Changing an antibody Fv against ribosomal protein L7ae

The target is 50S ribosomal protein L7ae from Eubacteriales: MKVKLINDKFLSLLGLCQKAGKMISGSMQCESAVRSGKVHLLIISEEASEATIDEFTHLCTNRNIPLIITGDKDELGSAIGKHSRTLLAVSDPVFKKLLLKKYQEIQHGGDR

The starting Fv, numbered sequentially along each chain: VH: EVQLVESGGGLVQPGGSLRLSCAASGFTLSYTAMSWVRQAPGKGLEWVATIFYPGGLTYYLDSVKGRFTISRDSSKNTLYLQMNSLRAEDTAVYYCAPGLLGALLYWGQGTLVTVSS VL: DIQMTQSPSSLSASVGDRVTITCKASQNKDEDVAWYQQKPGKAPKTLIYLASLLYTGVPSRFSGSGSGTDFTLTISSLQPEDFATYFCLQSGPNSSTFGQGTKVEIK

Structure prediction before any mutation:
């Protein structure tokens, strides 16, 4: 049984981040953005392969870039008006904080 | 209710080994990184090790590298710390905690490790 | 590694006083700093995360501020139950460092 680690409020924030031009998606685009120092938070789908998770975890930790693993590919893609997405890179520190606050509230069980 | 329960502490001679466990209840160990933090009697907090999901990436305090091994078992909802070649300076209460960036958000009650002849 | 220099190491204050504790990071941490309270014989409790976010159930007299290298925990009106030791933490993906702690004693 999967524990839900994402909700409609978190998904709406992803959509706002995309609308503000502060979201990067796509494996090559996310990798390039991480390497160039543009990323404040990386979001990896729970459905990503272990190889993909390992690759981006190493990439981000080597650069002190925070990451979370949450959501399925279809939820993440739909939240930003696209088809399924394995990776979302947040390029803005304000959206980083908003997303992490909501993520923590879901983990704590205090926000449905 | 989320709970973290550390166990496996005790008295051990220098050079000995212990394996600490941190059992999670009230939630499944998340995809979030998990850490061990220790506190020597009367001293401050010291980070020891972190493990990332799914378990292949680990980081250690320099003074414990090569002696301690952090691991996780999702099927048992449990985090481990294997401590080998123990030294007197490893004497501490050991806490486990999940990390969210910039914070260790929940803490267990700790398990005491005493390394003494 | 990133060093966290916490000050003061201890202080004494009266109930109702405003108390300020600081941490300075040796490198830019943006807002990736947290604050903890620890009472004798107990596990630490989270007060503040991401520099300024109040953790669930923490009284509003606690607040955090700062970005970059300078971070502050403030208790706006010290209460008797606030006698404790306080720690800051930077936590990056590959290492974490606590400040050395500040013991707050009530006069």
């Amino acid at each position: 049984m999967k524990v839900k680690l994402i909700n409609d409020k978190f998904l709406s924030l992803l959509g706002l981040c995309q609308k503000a031009g502060k979201m990067i998606s796509g494996s090559m685009q996310c990798e390039s953005a991480v390497r160039s120092g543009k990323v404040h938070l990386l979001i990896i789908s729970e459905e990503a392969s272990e190889a993909t998770i390992d690759e981006f975890t190493h990439l981000c930790t080597n650069r002190n870039i925070p990451l979370i693993i949450t959501g399925d590919k279809d939820e993440l893609g739909s939240a930003i008006g696209k088809h399924s997405r394995t990776l979302l890179a947040v390029s803005d520190p304000v959206f980083k904080k908003l997303l992490l606050k909501k993520y923590q509230e879901i983990q704590h069980g205090g926000d449905r | 209710e989320v709970q973290l329960v550390e166990s496996g502490g005790g008295l051990v001679q220098p050079g000995g080994s212990l394996r600490l466990s941190c059992a999670a209840s009230g939630f499944t160990l998340s995809y979030t990184a998990m850490s061990w933090v220790r506190q020597a009697p009367g001293k401050g907090l010291e980070w020891v090790a972190t493990i990332f999901y799914p378990g292949g990436l680990t980081y250690y305090l320099d003074s414990v590298k090569g002696r301690f091994t952090i691991s996780r078992d999702s099927s048992k909802n449990t985090l481990y710390l294997q401590m080998n070649s123990l030294r007197a300076e490893d004497t501490a209460v050991y806490y486990c905690a999940p990390g969210l960036l910039g914070a260790l958000l929940y803490w267990g009650q700790g398990t005491l490790v005493t390394v003494s002849s | 590694d990133i060093q966290m220099t916490q000050s003061p190491s201890s202080l004494s204050a009266s109930v109702g006083d405003r108390v300020t504790i600081t941490c300075k990071a040796s490198q830019n941490k943006d807002e990736d700093v947290a604050w903890y309270q620890q009472k004798p014989g107990k596990a630490p409790k989270t007060l503040i995360y991401l520099a300024s976010l109040l953790y669930t159930g923490v009284p509003s007299r606690f607040s955090g501020s700062g970005s970059g290298t300078d971070f502050t925990l403030t208790i706006s009106s010290l209460q008797p139950e606030d006698f404790a030791t306080y720690f800051c933490l930077q936590s990056g993906p590959n290492s974490s460092t606590f400040g050395q702690g500040t013991k707050v004693e009530i006069k």

All structures and binding effects here were computed, and none was observed experimentally.

Round 1 changed heavy Y59L and light L50K, and predicted affinity fell far below that of the starting design. Heavy Y59 had hydrogen-bonded to target T61, while light L50 lay against target K97 and L100. Leucine cannot make that bond, and a lysine beside K97 might be repelled, but the variant could not be placed reliably enough to check either idea.

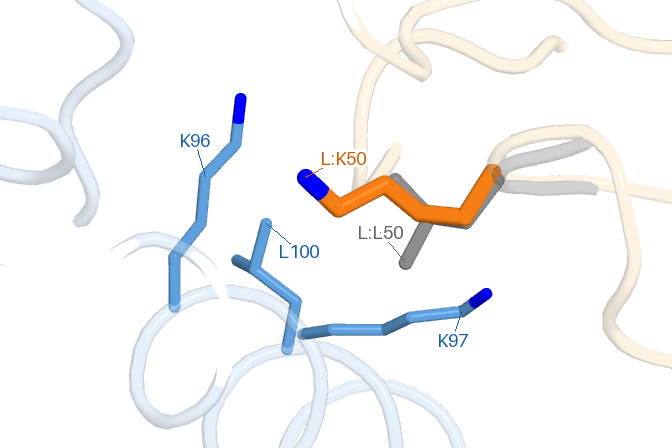
Light L50K near target K96, K97 and L100, with the variant laid onto the earlier pose, the old side chain gray, the new one orange and target residues blue. These views use one predicted model apiece and draw its polar contacts as dashes; the discussion ignores those that don't recur across predictions.

Round 2 tried heavy L57P and light D30W, and the variant was predicted to bind more weakly than the working design, still the starting Fv. Heavy L57, in CDR-H2, had covered target helix residues T57, H58 and T61; the compact proline reached only T57. Light W30 found a new contact with target H40, which apparently did not compensate.

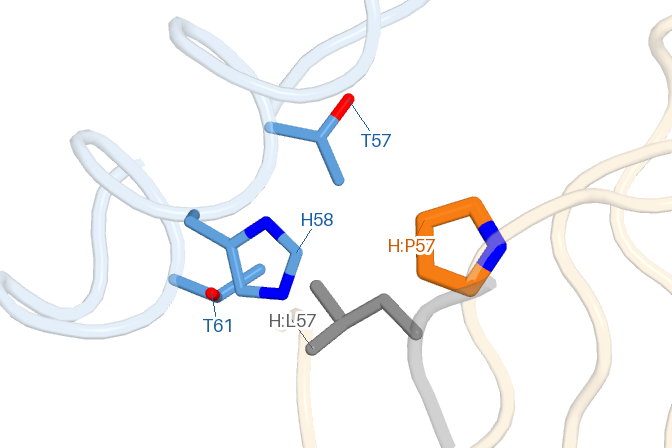
Heavy L57P beside target T57, H58 and T61.

With heavy L57T and light Y55L in round 3, the modelled binder badly underperformed the working design. The threonine hydrogen-bonded to target D54 but let go of H58 and T61. In CDR-L2, light Y55 had rested on target Q104 and H108 and hydrogen-bonded to the histidine, whereas leucine only grazed Q104. Either loss could have mattered.

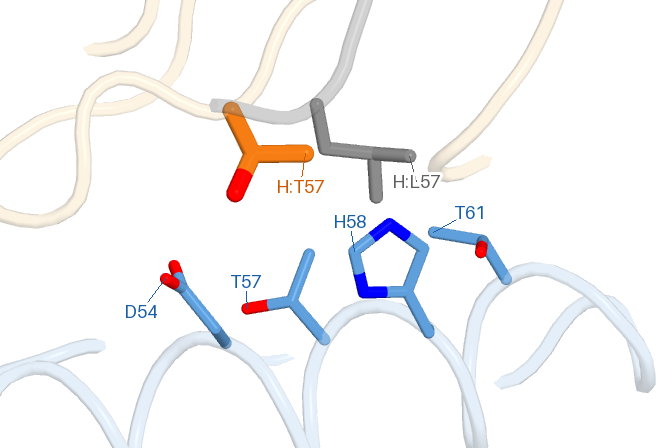
Heavy L57T with target D54, T57, H58 and T61.

The computed effect of heavy Y53W and light E31D in round 4 was a large reduction in binding. Heavy Y53 had nestled against target I53 and I69, but tryptophan only brushed I69, and neighboring binder residues lost contacts with the target helix. Light D31 kept the salt bridge to target K97 and added one to K96, so a poor fit of the bulkier ring seemed the likelier cause.

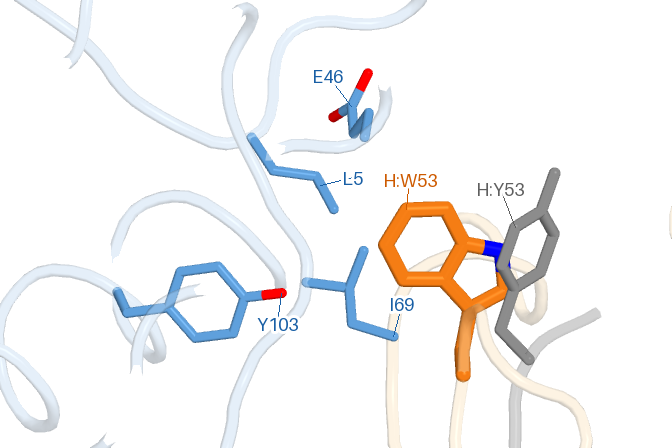
Heavy Y53W with target L5, E46, I69 and Y103, the old binder laid onto the new pose.

Round 5 brought heavy Y53Q and light P93S, and predicted affinity was lower than the working design's. The glutamine found no stable partner, giving up the tyrosine's hydrophobic contacts. In CDR-L3, serine formed hydrogen bonds with target N64 and the backbone of T61, residues the proline had simply leaned on. Exposed hydrogen bonds compete with water, which may explain why these fell short.

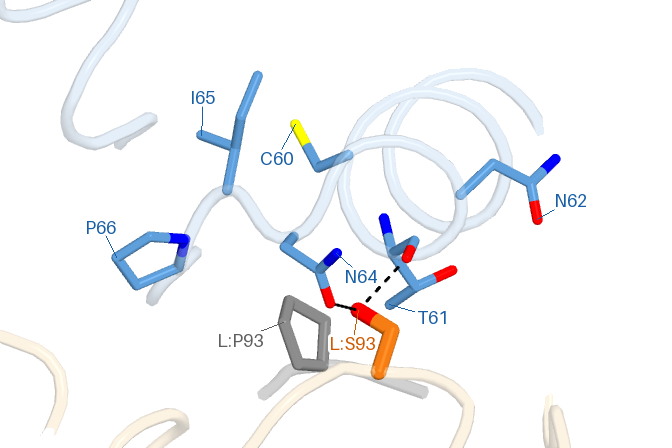
Light P93S among target C60, T61, N62, N64, I65 and P66.

Round 6 paired heavy L105N with light S52G, and the variant and working design were expected to bind about equally. Heavy L105 in CDR-H3 had touched target Q104, and light S52 had hydrogen-bonded to target K97. Neither replacement held a contact, suggesting that both interactions were dispensable. The changes were not kept.

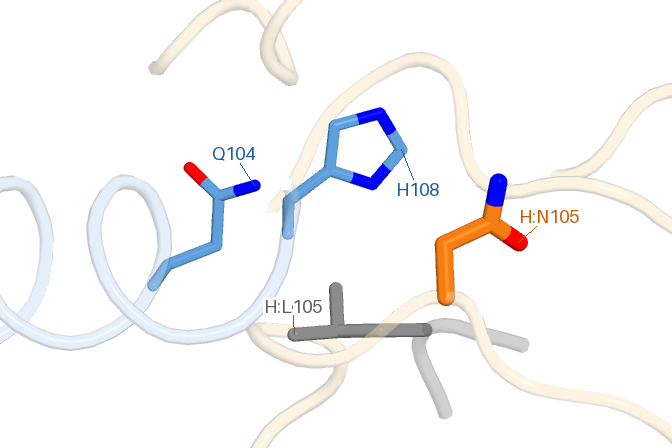
Heavy L105N near target Q104 and H108.

With heavy P54T and light D32N in round 7, the binder was predicted to outperform the working design. The CDR-H2 proline had touched only target E50. Threonine also lay against I53 and D54, and hydrogen-bonded to D54, as proline cannot. Next door, heavy Y53 gained contacts with target T57 and L67, including a bond to the L67 backbone. Light N32 gave up the aspartate's salt bridge to target K96, so a better-seated CDR-H2 was the more plausible source of the gain. Both changes entered the working design.

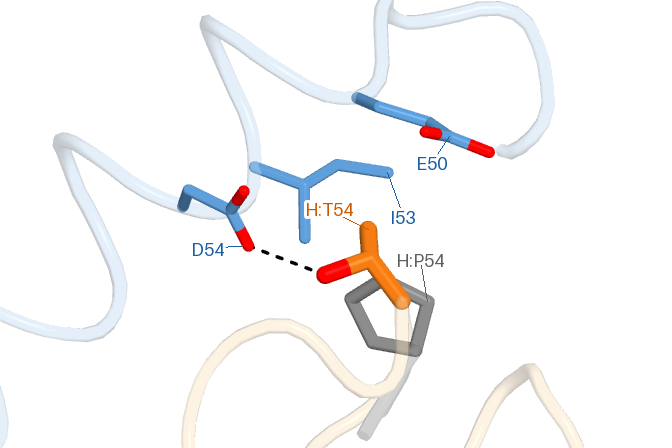
Heavy P54T beside target E50, I53 and D54.

Round 8 combined heavy Y53Q with light S91T, and the modelled effect on binding was an improvement. Glutamine kept the tyrosine's hydrogen bond to the target L67 backbone and its contacts with L67 and I69, though not T57. Heavy T54 traded target E50 and I53 for T57. Light position 91 went from grazing target N64 to no lasting contact.

The same glutamine had found nothing to hold in round 5. Perhaps heavy T54 now positioned the loop so that the amide could reach the target strand, but the accompanying light changes also differed. Both changes were carried forward.

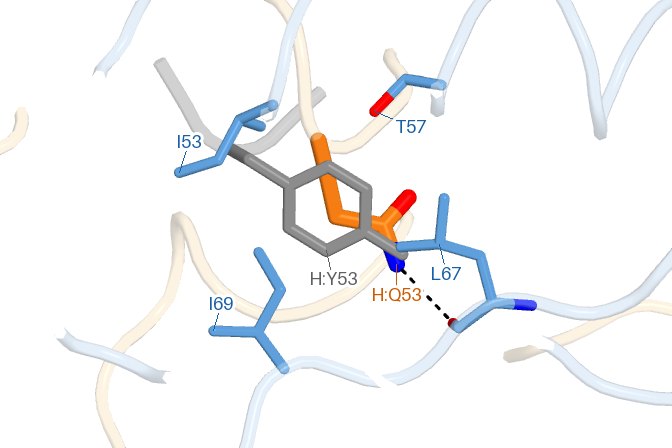
Heavy Y53Q with target I53, T57, L67 and I69.

Round 9 tried heavy F52K and light G92Y, and predicted affinity dropped below that of the updated working design. Lysine still touched target T61, though a flexible, charged side chain may cover it less well than a ring. Light Y92 lost the glycine's faint contact with target N64, and heavy L101 also left N64. The contacts did not clearly identify the cause.

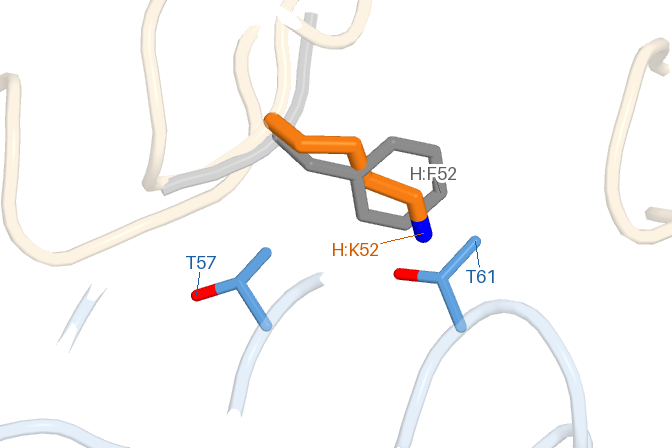
Heavy F52K near target T57 and T61.

Round 10 put light Y55V together with light G92Y, and the variant was predicted to bind far more weakly. Valine lost target H108 and scarcely reached Q104, while light Y49 lost its hydrogen bond to Q104. Light Y92 again found no partner. The drop exceeded that of round 9, which shared G92Y, hinting that the ring and hydroxyl of light Y55 were hard to replace.

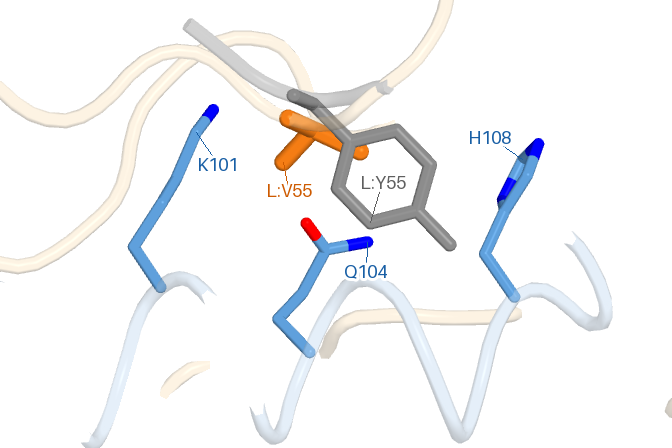
Light Y55V beside target K101, Q104 and H108.

With light Y49R and light L54F in round 11, the binder fell far short of the working design in the prediction. Light Y49, a framework residue, had packed against and hydrogen-bonded to target Q104, and the backbone of light L54 had bonded to target K101. Arginine might be unwelcome on this lysine-rich helix, but with no trustworthy pose that remained a guess.

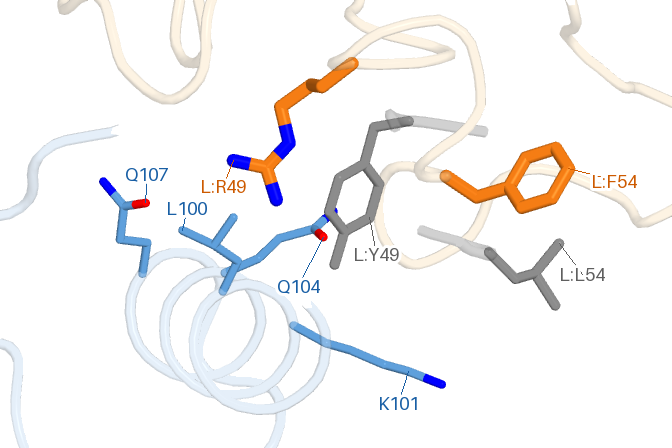
Light Y49R and L54F near target L100, K101, Q104 and Q107.

The computed effect of heavy G56S and heavy L101G in round 12 was roughly neutral. The serine brushed target D54 and H58, where glycine had made no contact. Heavy L101 had lain on target N64 and P66, and its replacement only skimmed P66 and L100. New contacts from heavy L100 to target Q104 and from light L50 to target K97 may have offset the loss. Neither change was kept.

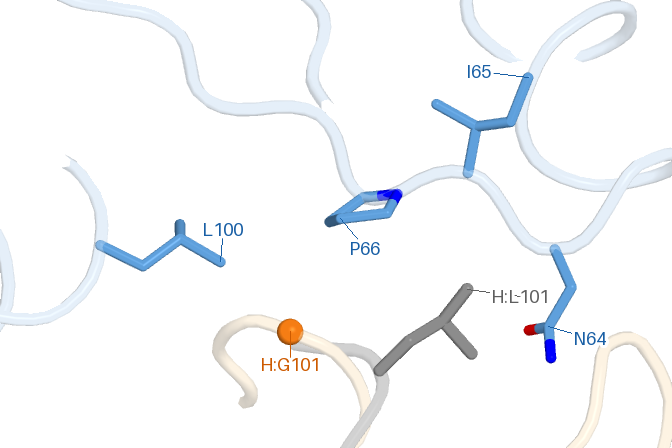
Heavy L101G with target N64, I65, P66 and L100.

Round 13 changed light Y49Q and light Y55V, and expected affinity was lower than the working design's. Glutamine hardly touched target Q104, and valine rested on it without reaching H108, so the hydrogen bonds of both tyrosines were gone. The penalty was milder than in round 10, which also contained Y55V, so its size evidently depended on the accompanying change.

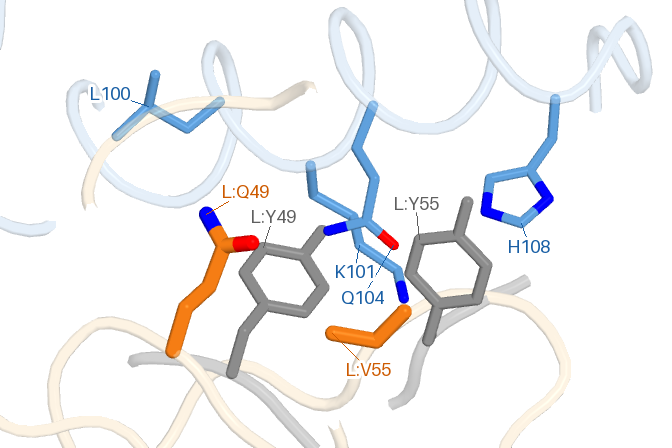
Light Y55V and Y49Q beside target L100, K101, Q104 and H108.

Round 14 tried heavy Y31K and light L54T, and the variant was modelled as the weaker binder. In CDR-H1, the tyrosine had spanned target E46 and I69. Lysine kept only I69 and formed no salt bridge with E46, despite their opposite charges. Light T54 preserved the backbone bond to target K101, making the lost ring the more visible suspect.

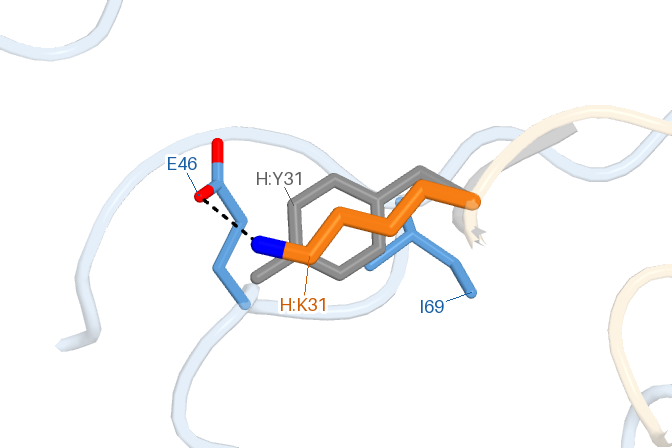
Heavy Y31K near target E46 and I69.

With heavy L57I and light Y55G in round 15, the binder was predicted to underperform the working design. Isoleucine, which branches closer to the backbone, touched target T57 and H58 rather than H58 and T61. Glycine removed all of light Y55's contacts, and light Y49 again lost its bond to target Q104, suggesting that the tyrosines supported each other.

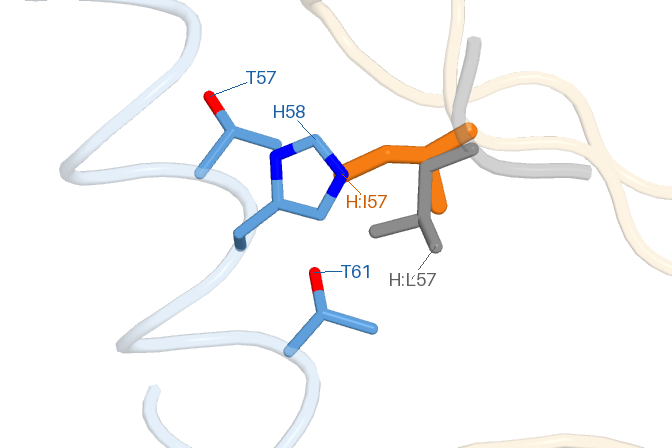
Heavy L57I beside target T57, H58 and T61.

The best design overall came from round 8. It carried heavy Y53Q and P54T with light D32N and S91T, had a confidently modelled interface, and was predicted to bind far better than the start.

Its sequence: VH: EVQLVESGGGLVQPGGSLRLSCAASGFTLSYTAMSWVRQAPGKGLEWVATIFQTGGLTYYLDSVKGRFTISRDSSKNTLYLQMNSLRAEDTAVYYCAPGLLGALLYWGQGTLVTVSS VL: DIQMTQSPSSLSASVGDRVTITCKASQNKDENVAWYQQKPGKAPKTLIYLASLLYTGVPSRFSGSGSGTDFTLTISSLQPEDFATYFCLQTGPNSSTFGQGTKVEIK

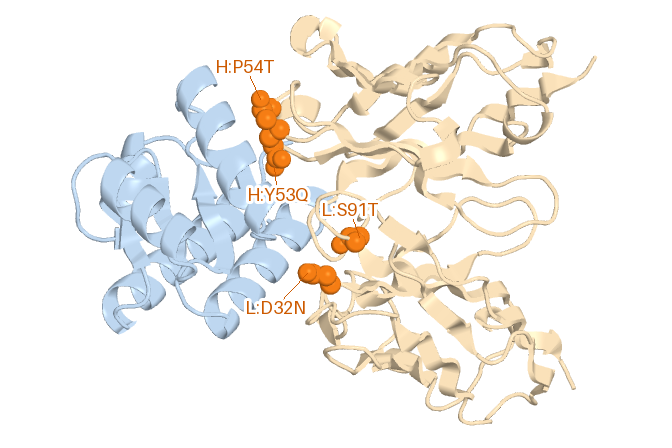
The whole final complex, with the target pale blue, the binder pale orange and side chains that differ from the start as orange spheres.

What the predictions favored was a grip on two main patches, though paired changes leave individual contributions uncertain. On the heavy side, they favored a small hydroxyl side chain at 54 bonding to target D54 and, alongside it, glutamine at 53 reaching the target L67 backbone. Around these, they favored hydrophobic cover: heavy Y31 over target E46 and I69, heavy F52 on T61, and heavy L57 across H58 and T61. On the light side, they favored tyrosines at 49 and 55, packing and hydrogen-bonding around target Q104 and H108, with light L50 against target L100.

The predictions argued against variants that shrank light Y55, replaced heavy L57, put tryptophan at heavy 53 or tyrosine at light 92, or swapped interface aromatics and leucines for lysine or arginine. Heavy L101 and L105 and light S52 looked more forgiving. Extra salt bridges or hydrogen bonds did not rescue predicted binding in variants that lost packing on the main patches.